# Substitutions in a nanobody designed against UniProt P30636

Target sequence (UniProt P30636): MSKKLKPFEILEDSCASVCIWLNGEPTAISNRAENLWNKAKYRVATDGAVNEILKRKSFVEWPHIICGDFDSINKQIDTKNAKVVHLPDQDYTDLSKSVQWCLEQKTLTSWEFENIVVLGGLNGRFDHTMSTLSSLIRFVDSQTPVIVLDSRNLVLAVPTGDSNLDVNLEMTTKMCGIIPIVQKETIVSSIGLKYEMENLALEFGKLISTSNEVTTSQVFLKSSSSLIFSIELENWVYKLDSL

Starting nanobody (VHH) sequence: EVQLVESGGGLVQPGRSLTLSCAASGFTFSSYYYGWYRQAPGKQRELVAAILEKGFLARDSVRGRFTISRDNAKNSIYLQMNSLRPEDTALYYCARYTTGSYVLKGFDYWGQGTQVTVSS

Here is the predicted structure of the unmutated complex.
């Protein structure tokens, strides 16, 4: 039986999510992202994100949790009523540590949530973007999906084997990519894309699938390794203007 | 002098079959990947199918009806078109991928095309 992936559930009003605001790089945080943050059941900011949240204090709620190693945090950070969680392990990235800590709260406390949504991981320093993708792959088999979002992109990992991906066609331009970021040949077959793949060999540095397009609300992917799937979100402002 | 010469087009009735051929010369044929594009009047050129090292890629509208193949001994690429429909009417181009190219955007050479017309 194939794995069912429902990444657009994070955009539903009834969906209970943890939202992680990753690092303080200037990012294109959209109204959509601010709304996701504000409605999140648990708001988790990494120590590097606090200054950006302060700049947006009129539009975004304060975090429930501020976490990090705090070696790089500003000396004058006012945490207010947020719980401070020290995650000192230098062998893992801020995102990986934050996701792992959130998952532990499901088993160690009464936290209940269906998704982890990550903001701020796709812009700024490029090595941080690569770290975000590495973390998505690390958690690809988690029972709780991890989804990264910015103003134009929704990004998730797709596991080895068969997956069925639910796409809300009203929320996307349908433009998508299938990126074989794991360092080996990845054989892919698909149903529901404008350019269907039939046992196609993808490999980073050789062949990747960009500028593909979702054609159905149910996309099937069969893959010999984990993949990054990206899809472009509809820009509500441009859509309203083009009426 | 790279050359790709398409042939096999023509006028056919809906539901019939047609095989397009592309003869390649002027380079080491086995070192490259190939595809078929088509362009209908007033529309942009679109990829129909591509054959690569392992597997192939096909446009959703032709999946299951069209099959791309290659014959390295004859330096030729083929497109078997079954169950033809009026919307398959177009000028069909054979194309070569650049070395190390990305499938959807990497073509560096194509021929003049062969016309396929599907009508009653």
């Amino acid at each position: 039986m194939s794995k069912k992936l429902k990444p657009f559930e994070i955009l539903e009003d009834s969906c209970a999510s943890v939202c992680i605001w990753l690092n303080g790089e200037p990012t294109a945080i959209s109204n959509r992202a601010e709304n996701l943050w504000n409605k999140a059941k648990y708001r988790v900011a990494t120590d590097g994100a606090v200054n950006e949240i302060l700049k947006r204090k009129s539009f975004v709620e304060w975090p429930h949790i501020i976490c990090g190693d705090f070696d790089s945090i500003n000396k004058q950070i006012d945490t207010k009523n947020a719980k401070v969680v020290h995650l000192p392990d230098q062998d893992y990235t801020d995102l990986s540590k934050s996701v792992q800590w959130c998952l532990e709260q499901k088993t160690l406390t009464s936290w209940e949530f269906e998704n982890i949504v990550v903001l701020g991981g796709l812009n700024g320093r490029f090595d941080h973007t690569m770290s975000t993708l590495s973390s998505l792959i690390r958690f690809v088999d988690s029972q709780t999906p991890v989804i990264v979002l910015d103003s134009r992109n929704l990004v998730l990992a797709v596991p080895t084997g068969d997956s069925n991906l639910d796409v809300n066609l009203e929320m996307t331009t349908k433009m998508c990519g299938i990126i074989p970021i794991v360092q080996k040949e990845t054989i892919v077959s698909s149903i529901g894309l404008k350019y269907e793949m039939e046992n196609l060999a993808l490999e980073f540095g050789k062949l990747i699938s960009t500028s593909n397009e979702v054609t159905t609300s149910q996309v099937f992917l069969k893959s010999s390794s984990s993949l990054i799937f990206s899809i472009e979100l509809e820009n509500w402002v441009y859509k309203l203007d083009s009426l | 002098e790279v050359q790709l010469v398409e042939s096999g087009g023509g006028l056919v009735q809906p539901g019939r079959s047609l095989t397009l051929s592309c003869a390649a010369s002027g380079f080491t044929f086995s070192s490259y990947y190939y595809g078929w594009y088509r362009q209908a009047p007033g529309k942009q050129r679109e990829l129909v199918a591509a054959i690569l090292e392992k597997g192939f890629l096909a446009r959703d509208s032709v999946r299951g009806r069209f099959t791309i193949s290659r014959d390295n001994a004859k330096n030729s690429i083929y497109l078997q078109m079954n169950s033809l429909r009026p919307e398959d009417t177009a000028l069909y181009y054979c194309a070569r991928y650049t070395t190390g190219s990305y499938v959807l955007k990497g073509f560096d050479y194509w021929g003049q095309g062969t016309q396929v017309t599907v009508s009653s």

The site lay mainly on the strands and loops between target residues I191 and T215. In the starting design, CDR2 and the adjoining framework formed backbone hydrogen bonds with target K194, E196, E198 and A201, while CDR3 rested against target Y195, L207 and I208. Residues are numbered sequentially along each chain, not by an antibody scheme. All structures and binding effects were computed, not measured, and may be mistaken.

(1) Mutant: L104S; predicted classification: affinity-neutral. In CDR3, L104 had packed against target Y195. The smaller, polar serine hardly reached that ring, and binder L47 also lost contact with it. Binder V103 gained a contact with target S209, which may have compensated. The starting design was retained.

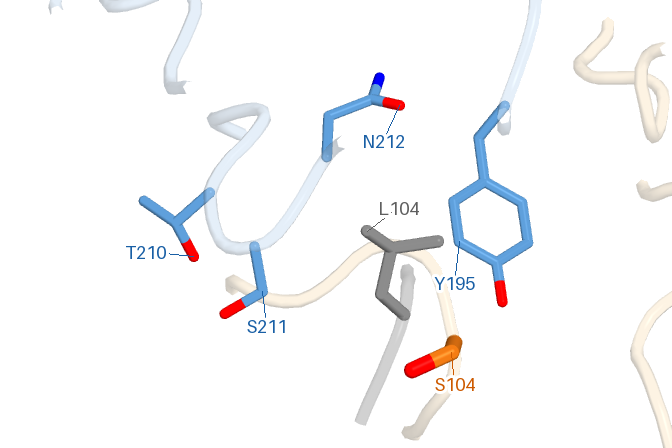
L104S beside target Y195, T210, S211 and N212, with the old side chain in gray, the new one in orange and target residues in blue. In every panel, a dashed line is a polar contact in that particular model; a bond that most other predictions lack is treated as absent in the text.

(2) With F56I, the predicted hold of the binder on the target tightened greatly. At this CDR2 position, both residues lay against target E198 and formed a backbone hydrogen bond with it, so the contacts did not explain the gain. One possibility is that β-branched isoleucine favored the extended backbone needed for strand pairing. F56I was carried forward.

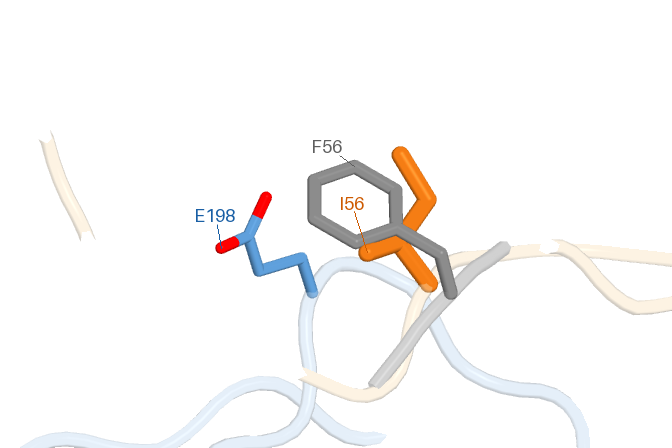
F56I beside target E198.

(3) Swapping in K54N gave a far weaker predicted binder than the best design so far. In CDR2, K54 had formed a salt bridge with target E185 and a backbone hydrogen bond with target A201, packing against both. Short, uncharged asparagine could not supply the salt bridge, a plausible cause, although the mutant could not be placed reliably on the target. Lysine was retained.

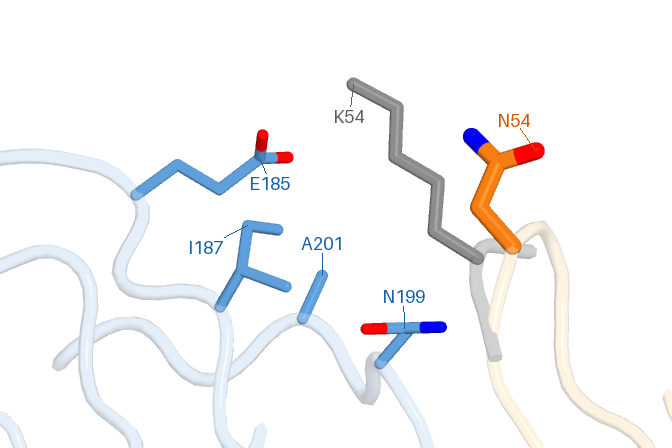
K54N with target E185, I187, N199 and A201.

(4) Once A58F was made, the binder was expected to grip about as tightly as the best design so far. This CDR2 position kept its backbone hydrogen bond with target E196, and the ring added packing there. That gain may have been offset by contacts lost between binder I56 and target E198, and between binder R59 and target Y195. A58F was not adopted.

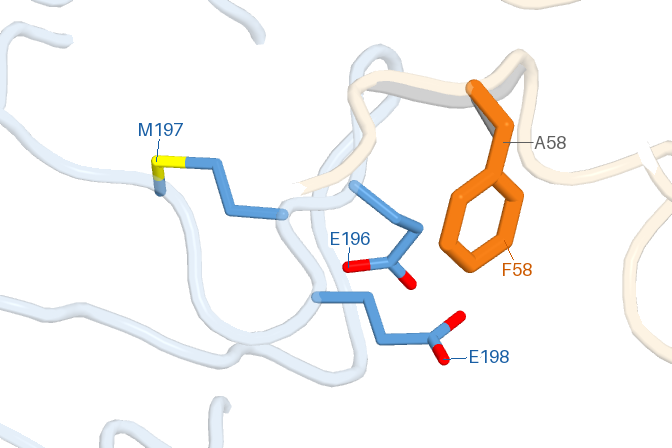
A58F with target E196, M197 and E198.

(5) The A58Y form was predicted to grip less tightly than the best design so far. Tyrosine kept the backbone bond to target E196 but, unlike phenylalanine, added no packing there. Binder I56 and D60 stopped packing against target E198 and K194, respectively. New contacts elsewhere, with target K206, L207 and S211, apparently did not make up for a poorer fit along the strand. Alanine was retained.

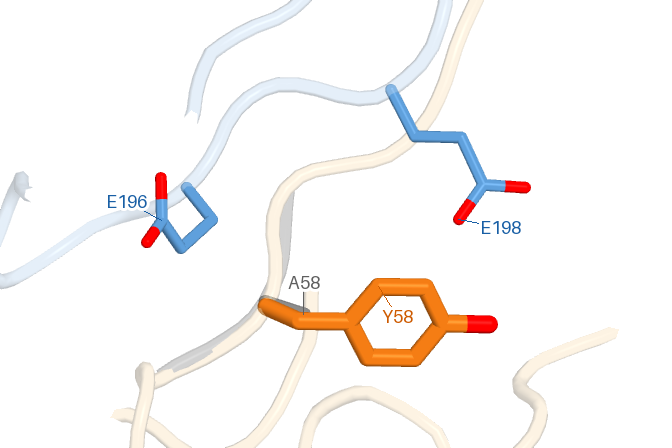
A58Y with target E196 and E198.

(6) Mutant: V103M; predicted classification: affinity-neutral. In CDR3, V103 had rested on target L207, whereas the longer methionine only grazed target K206 and L207. Binder Y102 picked up target G205 and K206, and binder L104 picked up target S209, suggesting that the loop redistributed its contacts at little cost. V103M was not adopted.

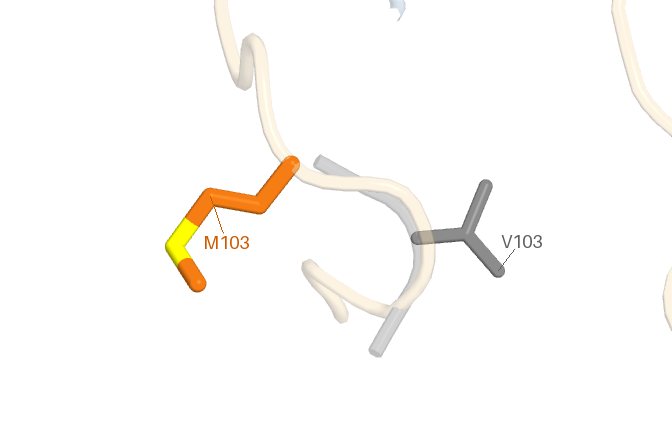
V103M, with the previous binder superimposed on the new pose and no target residue near enough to be drawn.

(7) With R59Y, the modelled hold on the target loosened sharply. In CDR2, R59 had packed against target K194 and Y195 despite the lysine's like charge. Tyrosine removed that apparent repulsion and kept both contacts. Binder D60 also gained contacts, including a hydrogen bond to target T215, while binder L52 lost target L200. These changes did not readily explain so large a decline. Arginine was retained.

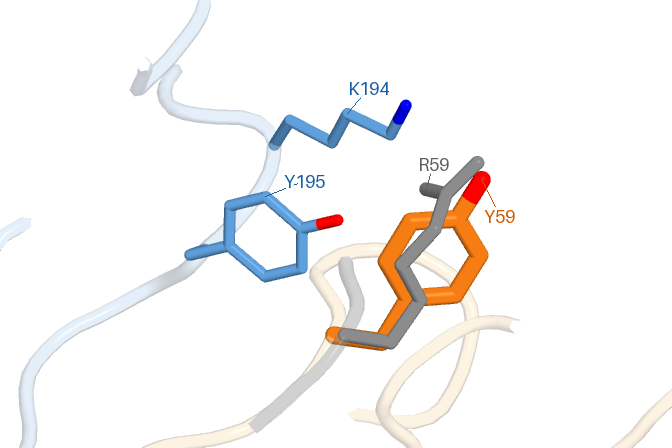
R59Y beside target K194 and Y195.

(8) Swapping in A58H produced a stronger predicted binder than the best design so far. Histidine kept the backbone bond to target E196 and added both packing and a side-chain hydrogen bond to it. Binder D60 also came to rest against that glutamate. A compact ring able to donate a hydrogen bond probably suited the carboxylate, since alanine, phenylalanine and tyrosine had made no such bond. A58H was carried forward with F56I.

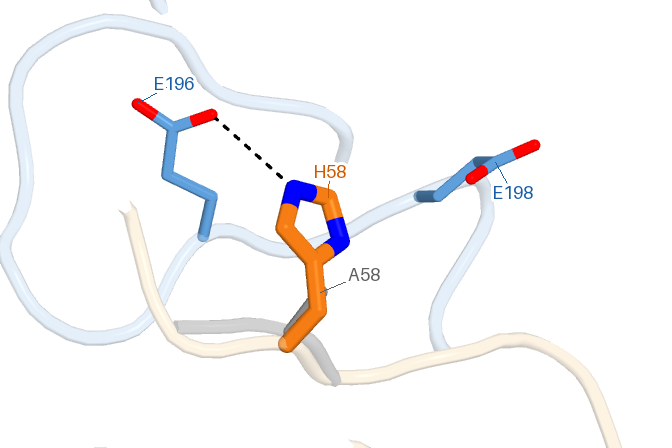
A58H with target E196 and E198.

(9) Once H58Y/G100L was made, the binder was expected to grip far more loosely than the best design so far. Tyrosine gave up histidine's side-chain interactions with target E196, and binder R63 moved its salt bridge from target E196 to E198. In CDR3, where glycine had only brushed the target, L100 packed against target K206 and formed a backbone hydrogen bond with target L207. The A58Y result suggested that tyrosine contributed to the decline, but G100L was never tested alone. Neither substitution was kept.

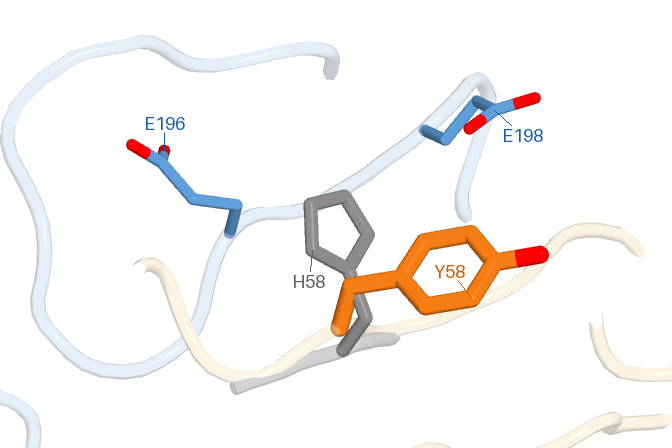
H58Y with target E196 and E198.

(10) The G55M form gripped far less tightly in the prediction. In CDR2, G55 had made only glancing contact with target E198, N199 and L200, and no dependable binding geometry emerged for the mutant. The position may have lacked room for a side chain, or required backbone angles most accessible to glycine. Glycine was retained.

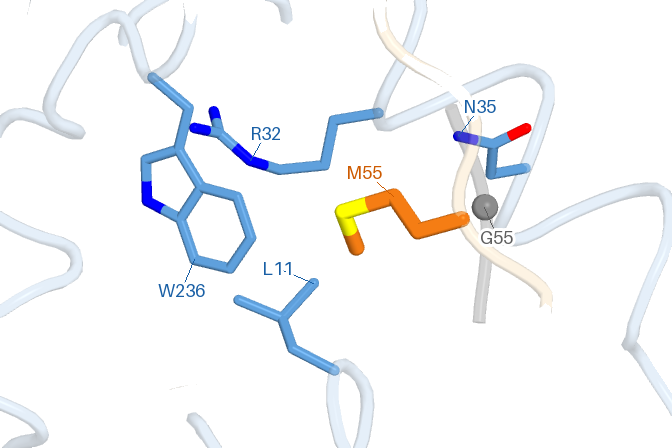
G55M, with the previous binder superimposed on the new pose and target L11, R32, N35 and W236 drawn.

(11) Mutant: L52Q/K54Q; predicted classification: slightly affinity-enhancing. In CDR2, Q52 preserved leucine's packing against target L200, reached target A201 and hydrogen-bonded to its backbone. Q54 made no lasting target contact, giving up lysine's interactions with target E185 and A201. The attachment to A201 thus appeared to pass from position 54 to position 52, although this mutant alone could not separate the two effects. Both substitutions were carried forward.

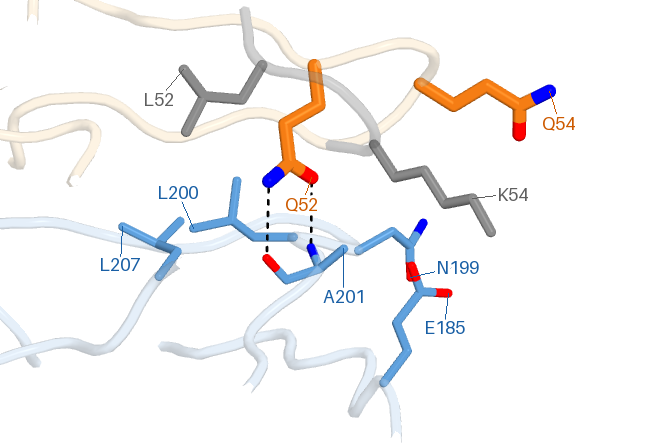
L52Q/K54Q with target E185, N199, L200, A201 and L207.

(12) With Q52L, the computed hold on the target loosened greatly. This reversion removed the amide that had bonded to the backbone of target A201, and the binder's placement became uncertain. Because Q54 remained, the comparison isolated the value of Q52 in that background. Together with K54N, it suggested that leucine sufficed only while K54 secured this end of the interface. Q52 was retained.

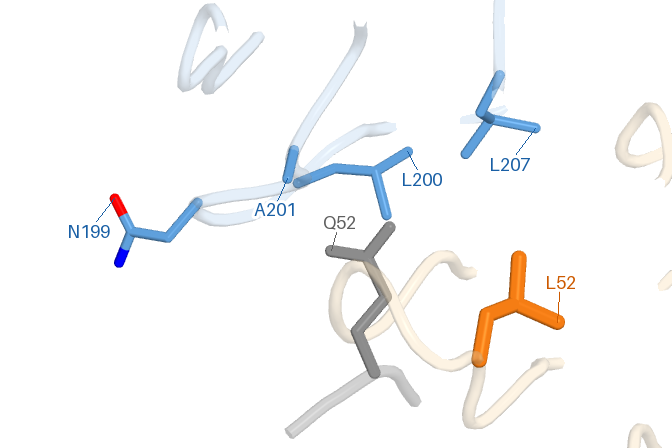
Q52L with target N199, L200, A201 and L207.

(13) Swapping in Y102F left predicted binding much like that of the best design so far. In CDR3, Y102 had packed against target I208 and hydrogen-bonded to target T210. Phenylalanine lost that bond but lay against target Y195, L200, L207, I208 and S209. Binder T99 and G100 gained contacts with target K206, while binder L104 lost target Y195. Broader packing seemingly balanced the losses, and Y102F was not adopted.

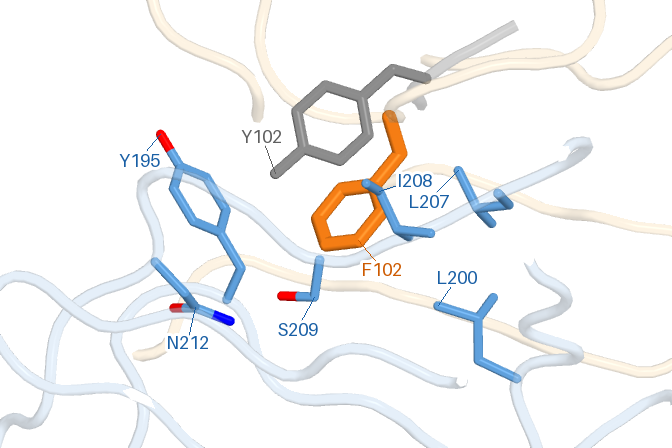
Y102F, with the previous binder superimposed on the new pose and target Y195, L200, L207, I208, S209 and N212 drawn.

(14) Once L57N was made, the binder was expected to grip far more loosely than the best design so far. In CDR2, L57 had bridged target Y195 and L200. Asparagine still touched L200 and hydrogen-bonded to the backbone of target E196, but both it and binder L104 lost Y195. New hydrogen bonds to target E198 and K206 apparently could not repay the cost of placing an amide in a hydrophobic patch. Leucine was retained.

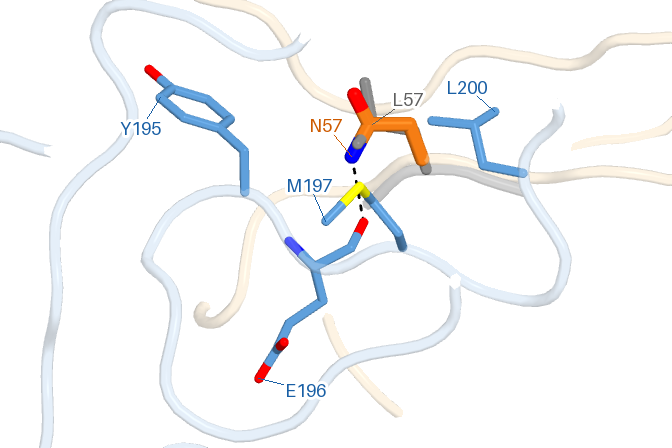
L57N with target Y195, E196, M197 and L200.

The best design overall was mutant 11, which carried L52Q/K54Q/F56I/A58H. It was predicted to bind far better than the starting design, and its interface was modelled with confidence.

Final sequence: EVQLVESGGGLVQPGRSLTLSCAASGFTFSSYYYGWYRQAPGKQRELVAAIQEQGILHRDSVRGRFTISRDNAKNSIYLQMNSLRPEDTALYYCARYTTGSYVLKGFDYWGQGTQVTVSS

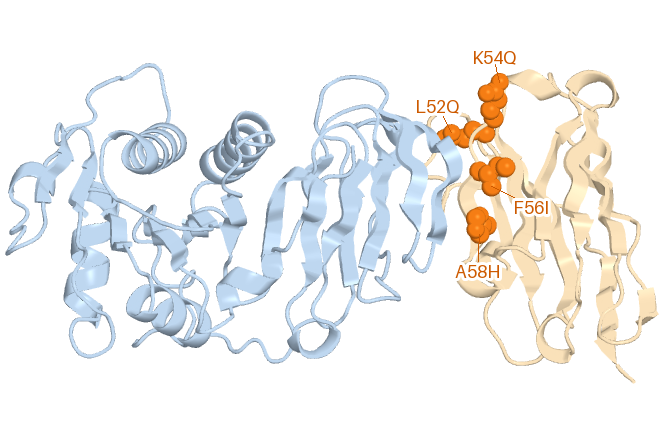
The final complex, with the target in pale blue, the binder in pale orange and side chains that differ from the start as orange spheres.

Overall, the predictions favored a binder whose backbone at positions 56, 58 and 60 paired with target E198, E196 and K194. Along this stretch, they preferred isoleucine to phenylalanine at 56, hydrophobic leucine at 57 against target Y195 and L200, and arginine at 59. Histidine was preferred at 58, against target E196, although its side-chain hydrogen bond did not persist in the final model. They also favored a hydrogen bond to the backbone of target A201, supplied by binder Q52 or K54. CDR3 positions 102 to 104 covered a largely hydrophobic surface and tolerated the substitutions tested without improving. The predictions argued against a bulky replacement for G55, a polar amide at 57, tyrosine at 58 or 59, and removal of K54 while position 52 remained leucine.